Antibody Fv designs against the copper A binding domain of cytochrome oxidase subunit II

The starting design was a 234-residue antibody Fv that sat against loops, strands and a helical patch of its target, a cytochrome oxidase subunit II copper A binding domain-containing protein from Pseudomonadota. All structures and binding outcomes here were predicted by computer, not measured.

Target sequence: MHRRTMIALLAGSALGAARLAAETPAEIRISAKKFEFHPNRVTVKAGQPVMLVLTSEDRIHGFKMPDLGVRTDIVPGQETRVALLPTKPGSFTFFCDVFCGGGHEDMDGTLIVAA

Starting design: VH: QVQLVQSGAEVKKPGASVKVSCKASGYTSGFLATNWMRQAPGQGLEWMGWIDDAFDESTYADKFQGRVTFTLDTSISTAYMELSRLRSDDTAVYYCARMIIRSPGGKLRVIWGQGTLVTVSS VL: DVVMTQSPLSLPVTLGQPASISCRSSQSLLDKHKFNKLHWYLQKPGQSPQLLIYEENNRASGVPDRFSGSGSGTDFTLKISRVEAEDVGVYYCMQTLEEPYTFGQGTKLEIK

Backbone model:
């Protein structure tokens, strides 16, 4: 009787902790440097919460994904976090909108939202 | 407030060189490209090129290639433009401009220096 | 080089009335991401230029909503819905699609 009560109490606490962990958005890390994002192709599922974690290896870069209403700067020495809940399947281009020298126009990538 | 403060007006003879300074004041990050423009008296604006110290890189408009040099001294947040073999048609106000970190809300901000008049006359 | 052509070059306007400035480029200013790399500047008397509109239709920080930009490709327009005394100066369009970056000739707006 006492062992069942103790197990039930521990199971309740463990289930609570597991539930909190399951609600954390999946983190996707993207690093920026002159001429590229790494990775430059990212796949997520529609309806799945996502946290983009953006870093820079060299200087300030822009991160613009206009079809999802995202614009932020990526500042060296810190993480820039962007929460997303993409509901519509599709391909969404992101790119650097800060002048960073020759090849700026090719600094882009794609967020793929799968059904 | 971020400001770009340029060096004072200069009078030069043809064939001389001029070096214009552009100092950033206030809170700045160190990774901004500095563009240089000029404006002849009563005329429009002309882009001369840019410099970016993060990539050890400068670009010069073809018209100025071989006569202009951009440099940076990041320790004092100062950019320089040196134009050599001056001609009378180089008489202009010279401007530095910097694209700056966007304000909250994502709007673009571009800061220009006050301008430096360079007069080239015999 | 991309040639930028403004009209009119001189624009006298009555206070409180609308104003419109045209800018035409010698080639399309649309980049690979479908943004027009066309910007508008105002140079007030005795001052350095200040950014009004970037990428065709975005107001820069601190710019009143009476200023608006429109157009695409090669034809662009700056509009002021109601001209105020502080709007006096020379307006320039500028392209940043291809180096060298180039400006229009300027449009001098004056109160008549």
């Amino acid at each position: 009787m006492h062992r069942r009560t103790m197990i039930a109490l521990l199971a309740g606490s463990a289930l609570g902790a597991a539930r909190l962990a399951a609600e954390t958005p999946a983190e996707i890390r993207i690093s920026a440097k002159k001429f590229e994002f790494h990775p430059n192709r990212v796949t997520v599922k529609a309806g799945q919460p996502v946290m983009l974690v953006l870093t820079s290896e060299d200087r300030i870069h822009g991160f613009k994904m206009p079809d999802l209403g995202v614009r932020t700067d990526i500042v060296p020495g810190q993480e820039t976090r962007v929460a997303l809940l993409p509901t519509k399947p599709g391909s969404f281009t992101f790119f650097c909108d800060v002048f960073c020298g020759g090849g700026h126009e090719d600094m882009d990538g794609t967020l793929i939202v799968a059904a | 407030q971020v400001q770009l403060v340029q060096s004072g007006a200069e009078v030069k003879k043809p064939g001389a060189s001029v070096k214009v300074s552009c100092k950033a004041s206030g809170y700045t990050s160190g990774f901004l490209a500095t563009n240089w423009m000029r404006q002849a008296p009563g005329q429009g604006l002309e882009w001369m090129g840019w410099i970016d110290d993060a990539f050890d890189e400068s670009t010069y408009a073809d018209k100025f290639q071989g006569r202009v040099t951009f440099t940076l001294d990041t320790s004092i947040s100062t950019a320089y433009m040196e134009l050599s073999r001056l001609r009378s048609d180089d008489t202009a106000v010279y401007y530095c401009a910097r694209m700056i970190i966007r304000s909250p809300g994502g709007k673009l901000r571009v800061i220009w220096g006050q301008g430096t008049l360079v007069t080239v006359s015999s | 080089d991309v040639v930028m052509t403004q009209s009119p070059l001189s624009l006298p306007v009555t206070l409180g009335q609308p104003a419109s400035i045209s800018c035409r480029s010698s080639q399309s200013l649309l980049d690979k991401h479908k943004f027009n790399k066309l910007h508008w500047y105002l140079q007030k008397p005795g001052q350095s230029p200040q950014l009004l509109i970037y990428e065709e239709n975005n107001r820069a920080s601190g710019v009143p909503d009476r200023f608006s930009g429109s157009g695409s490709g090669t034809d662009f327009t700056l509009k002021i819905s109601r001209v105020e005394a502080e709007d006096v100066g020379v307006y320039y369009c500028m392209q940043t699609l291809e180096e060298p970056y180039t400006f229009g000739q300027g449009t001098k707006l004056e109160i008549k």

HC and LC mark the binder's heavy and light chains, and numbering is sequential along each chain. HC A33 and W50 lay against target F99, while HC D52 and E57 formed salt bridges with target R59 and K34, respectively. HC A54 and F55 rested on that same charged patch, and HC I101 met target I60 and D73. LC K32 paired with target D106 and D108, and LC H33 and F35 leaned on target F95.

1. HC I101->L replaced a CDR-H3 residue that touched target I60 and D73. Predicted affinity fell. The variant could not be placed reliably, so no new contacts explained the loss, though isoleucine's branching may have suited this pose better.

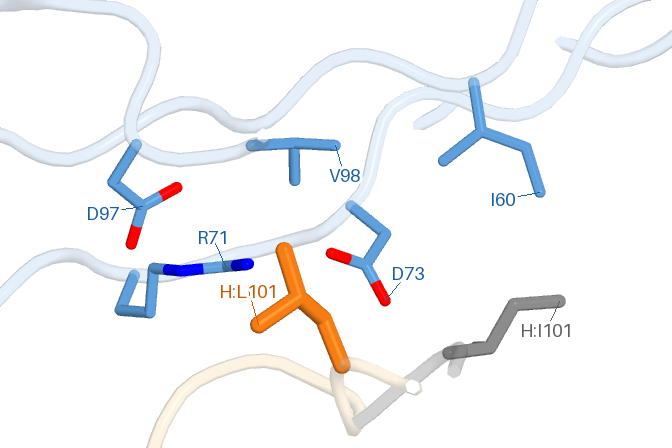
HC I101->L overlaid on the parent pose near target I60 and D73, with the old side chain gray, the new one orange and target residues blue. Only one of the repeated predictions is pictured each time, with dashes for its possible hydrogen bonds; the description keeps to bonds found in a majority of the models.

2. HC F31->Y / HC E57->R / LC F35->W changed residues that, in turn, grazed target R59, paired with target K34, and lay against target K64 and F95. The variant ranked lower, and its pose was uncertain. Arginine may have repelled target K34, but no single replacement could be blamed.

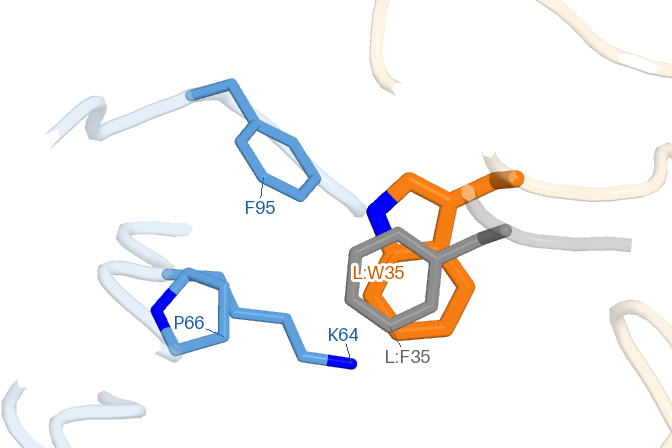
LC F35->W beside target K64, P66 and F95.

3. HC G30->Y added a ring at a CDR-H1 position that had no lasting target contact. The modelled interaction got weaker. No dependable pose emerged, leaving the cause unclear.

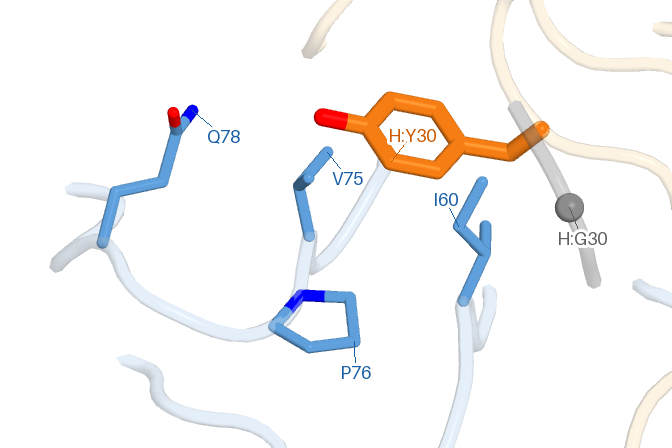
HC G30->Y overlaid on the parent pose near target I60, V75 and P76.

4. HC F31->K replaced a CDR-H1 ring that only brushed target R59. Predicted affinity was about the same, and the parent sequence was kept. The lysine's backbone hydrogen-bonded to that of target I60, and HC M99 gained contact with target V98. A backbone bond needs no particular side chain, which suggested a tolerant position.

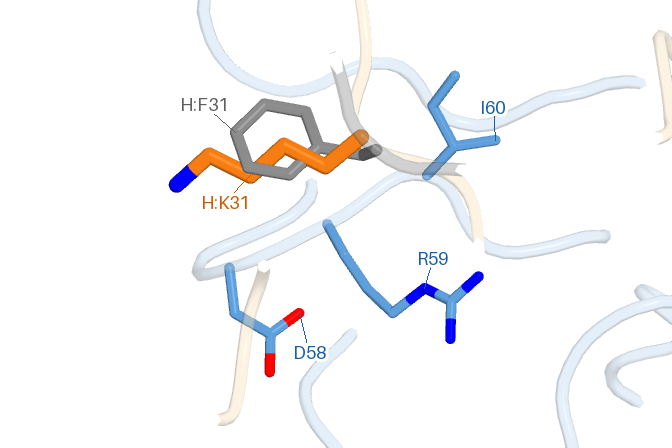
HC F31->K near target D58, R59 and I60.

5. HC D52->T altered the CDR-H2 aspartate that formed a salt bridge with target R59. This variant was expected to be a weaker binder. It had no well-defined placement, plausibly because neutral threonine could not supply the charge that paired with the arginine.

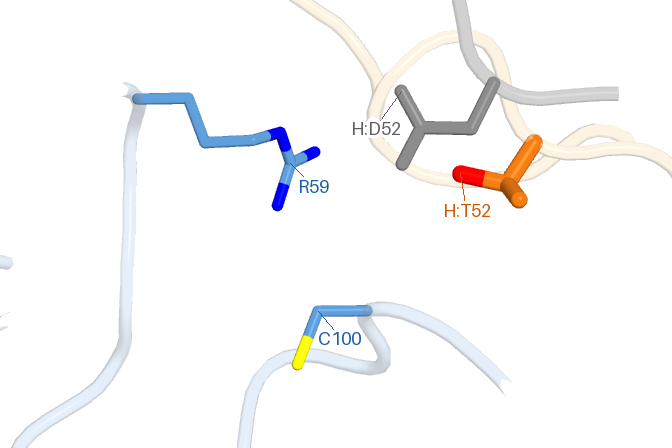
HC D52->T beside target R59 and C100.

6. HC residues were left alone in LC H33->L, which replaced a CDR-L1 histidine that rested on target F95 and hydrogen-bonded to target D108. It ranked lower and gave no reliable pose. Leucine offers a nonpolar surface but no side-chain hydrogen bond, a likely cost beside an aspartate.

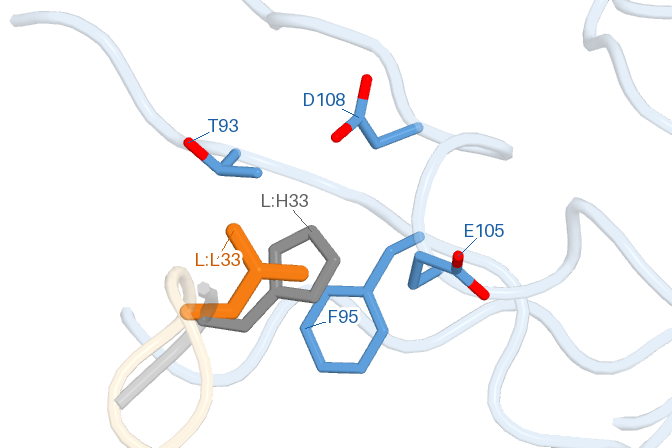
LC H33->L overlaid on the parent pose near target F95 and D108.

7. HC E57->W exchanged the CDR-H2 glutamate paired with target K34 for a large aromatic residue. Predicted affinity fell, and the binding geometry was unresolved. Loss of the salt bridge was a plausible cause, consistent with the arginine variant in trial 2.

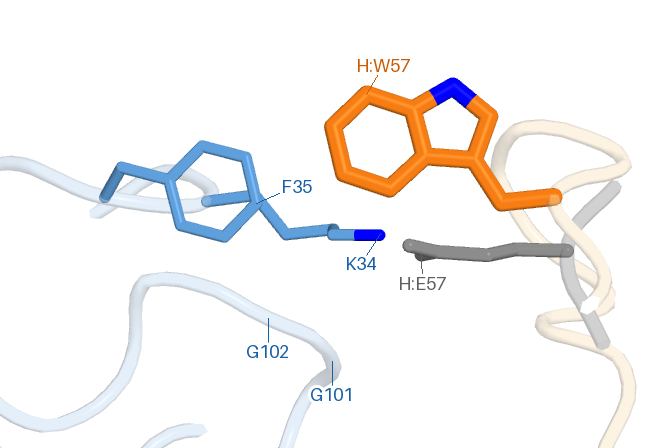
HC E57->W near target K34, F35, G101 and G102.

8. HC F31->K / LC H33->L / LC E99->A combined the replacements of trials 4 and 6, beside target R59 and target F95 and D108, with one at a CDR-L3 glutamate that skimmed target F99. The modelled interaction got weaker, with no trustworthy pose. Losing the histidine could have sufficed, as it had alone, while the alanine's effect remained unknown.

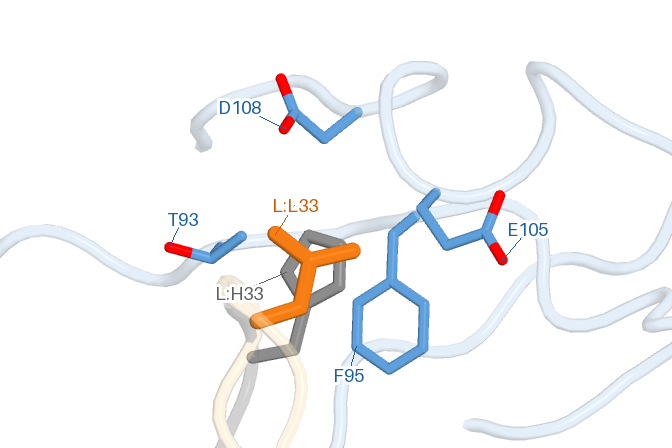
LC H33->L among target T93, F95, E105 and D108.

9. HC F55->Q replaced a CDR-H2 ring lying across target K34, D58 and R59. The variant ranked lower, so the starting design remained the parent sequence. The pose was uncertain, but glutamine probably gave up the ring's packing without offering a charge in return.

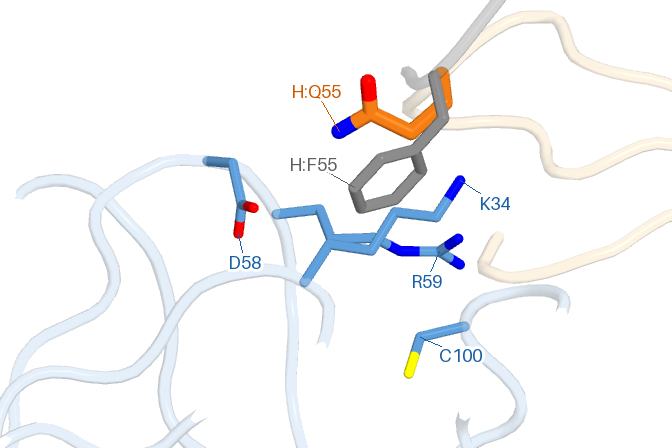
HC F55->Q overlaid on the parent pose near target K34, D58 and R59.

10. HC G30->Y / HC F55->Y / LC F35->I changed a glycine with no stable contact, the ring over target K34, D58 and R59, and the ring against target K64 and F95. Predicted affinity rose, and this became the parent sequence. In a shifted pose, HC Y30 lay against target I60, V75 and P76, while HC Y55 touched target K34 and hydrogen-bonded to target D58. LC I35 had no consistent partner. The added packing and hydrogen bond may have helped, but the credit could not be divided. HC G30->Y alone had ranked lower, so any benefit from it apparently depended on context.

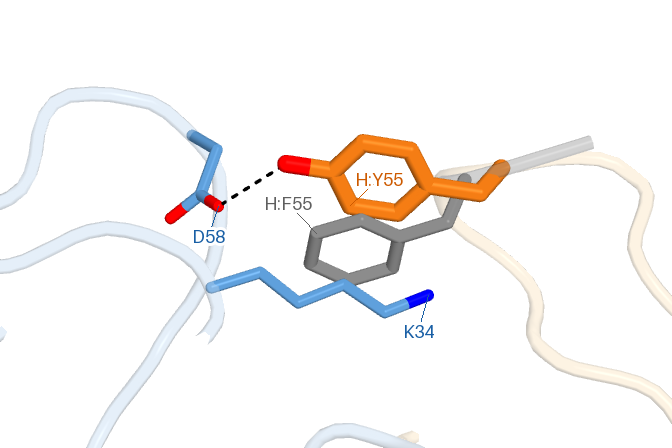
HC F55->Y beside target K34 and D58, with the old binder overlaid on the new pose.

11. HC A54->Y enlarged a CDR-H2 residue that touched target R59. The variant ranked higher and was carried forward as the parent sequence. The tyrosine lay against both target D58 and R59, the pose moved again, and HC Y30 lost contact with target P76. A broad ring probably covered these side chains more fully than a methyl group could.

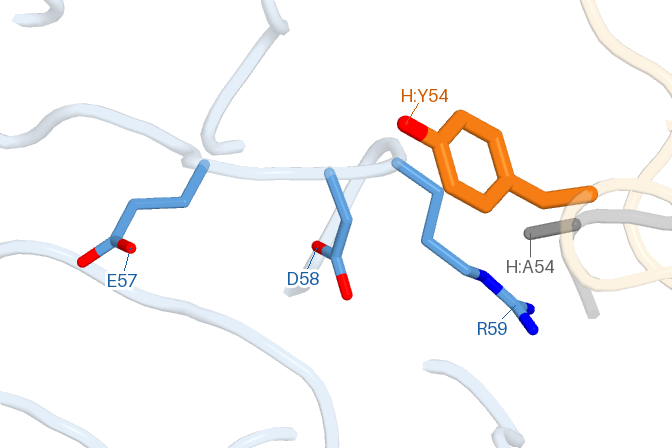
HC A54->Y near target E57, D58 and R59.

12. HC Y30->V / HC W50->H / HC Y55->H shrank aromatic residues that, in turn, met target V75, covered target F99 and G101, and touched target K34 while hydrogen-bonding to target D58. Predicted affinity fell sharply. No reliable pose was found. Packing may have been lost at several sites at once, though their shares were inseparable.

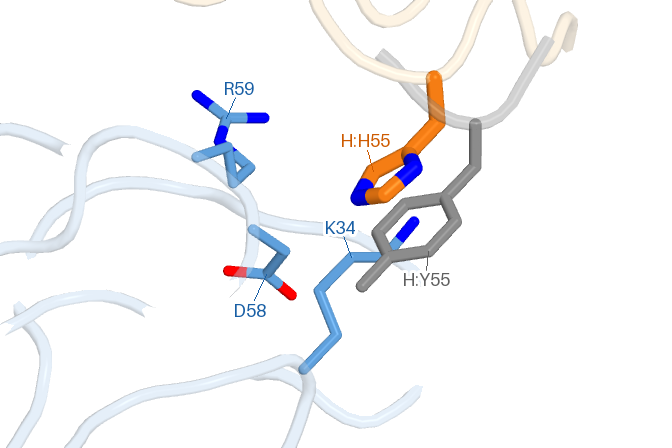
HC Y55->H beside target K34, D58 and R59.

13. LC E99->S replaced a glutamate that by now had no regular contact with the target. The ranking was essentially unchanged, and the parent sequence stayed. Serine found no partner either, suggesting that this position contributed little.

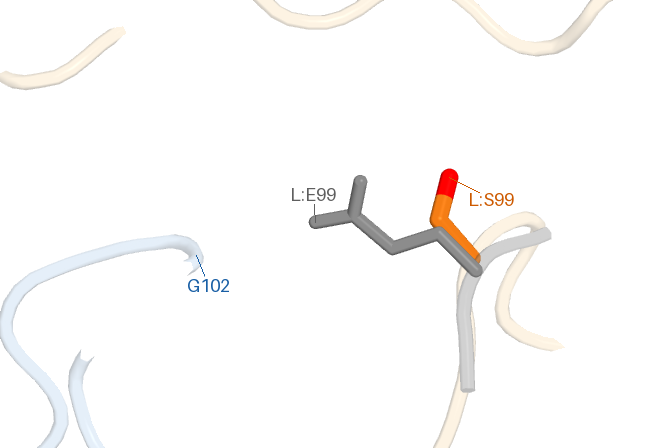
LC E99->S near target G102.

14. HC I101->L repeated trial 1 in the current parent sequence, where the isoleucine touched target I60. Predicted affinity held about level, and the replacement was not kept. Leucine reached both target I60 and V75. The shifted pose seemed to accept either side chain against this nonpolar surface, unlike the starting pose.

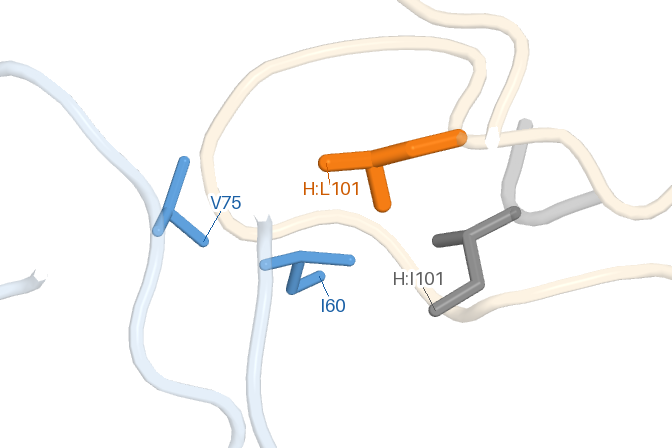
HC I101->L beside target I60 and V75.

15. LC H33->I replaced the histidine that now touched target F95, E105 and D108 and still hydrogen-bonded to the last. The result was expected to be a much weaker binder, and it could not be placed with confidence. As with leucine, a purely nonpolar side chain probably suited this partly acidic site poorly.

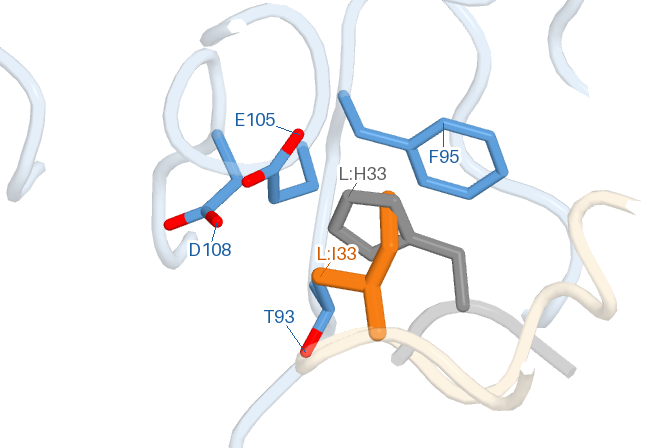
LC H33->I among target T93, F95, E105 and D108.

16. HC Y55->W / LC K32->D / LC Y101->F altered the tyrosine at target K34 and D58, the lysine that touched target E105 and bridged to target D106 and D108, and a tyrosine that grazed target F99. The modelled interaction got far weaker. HC W55 still touched target K34 and D58 but lacked the hydrogen bond, and neither new LC residue held a contact. Placing an acid beside an acidic patch was a likely cause, though this trial did not isolate it.

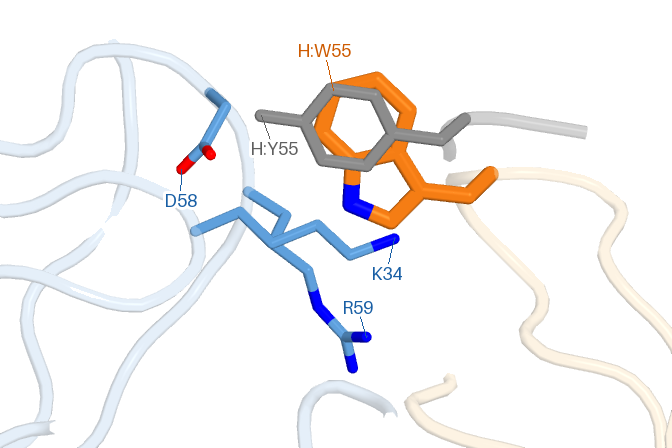
HC Y55->W near target K34, D58 and R59.

17. HC Y55->D replaced the tyrosine that lay against target K34 and hydrogen-bonded to target D58. Predicted affinity rose greatly, making this the parent sequence. The aspartate formed a salt bridge with target K34. Nearby, HC W50 gained contact with target G102, and HC E57 touched target G101 and hydrogen-bonded to the backbone of target G102. Unlike glutamine, aspartate complemented the lysine's charge, and its small size may have let CDR-H2 settle closer.

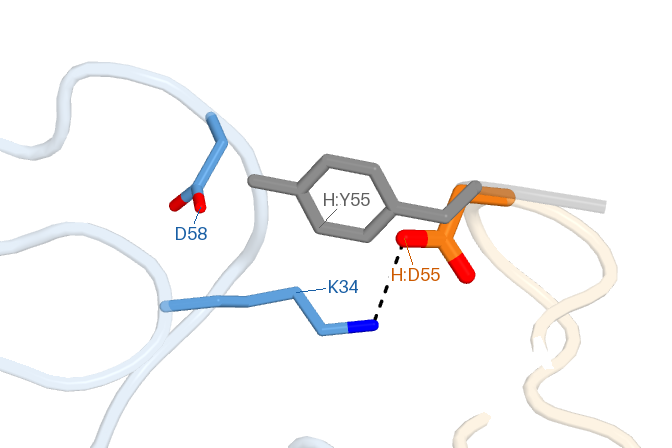
HC Y55->D beside target K34 and D58.

The best design came from trial 17 and ranked far higher than the start, with a confidently predicted interface. It carried HC G30->Y / HC A54->Y / HC F55->D / LC F35->I.

Final design: VH: QVQLVQSGAEVKKPGASVKVSCKASGYTSYFLATNWMRQAPGQGLEWMGWIDDYDDESTYADKFQGRVTFTLDTSISTAYMELSRLRSDDTAVYYCARMIIRSPGGKLRVIWGQGTLVTVSS VL: DVVMTQSPLSLPVTLGQPASISCRSSQSLLDKHKINKLHWYLQKPGQSPQLLIYEENNRASGVPDRFSGSGSGTDFTLKISRVEAEDVGVYYCMQTLEEPYTFGQGTKLEIK

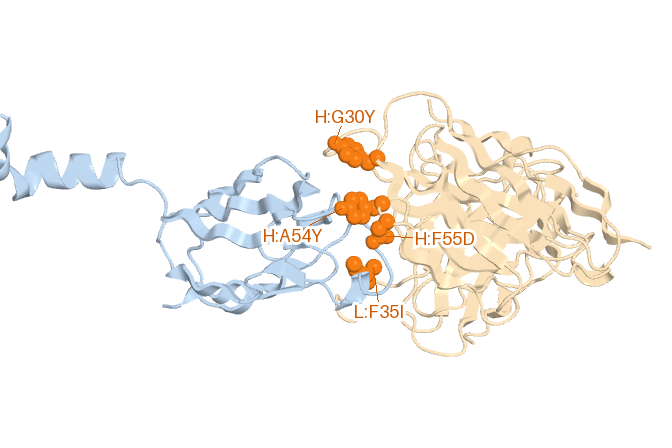
The whole final complex, with the target pale blue, the binder pale orange and side chains that differ from the start as orange spheres.

The predictions favored acidic side chains at HC 52, 55 and 57, all paired with target K34 in the final model, with HC D52 also bridging to target R59. They also favored tyrosine at HC 54, over target D58 and R59. Aromatic and nonpolar residues supplied further packing: HC A33, W50 and M99 on target F99, HC L32 and I101 on target V98, and HC Y30 on target I60, although most were never tested singly. The acidic patch at target D106 and D108 was best matched by positive LC K32 and hydrogen-bonding LC H33, which shared target F95 with LC I35.

The replacements to avoid, by these predictions, were those that removed the acids at HC 52 or 57, put glutamine at HC 55, or made LC 33 aliphatic. Reversing the charge at LC 32 and shrinking HC W50 also looked unfavorable, but were seen only in combinations.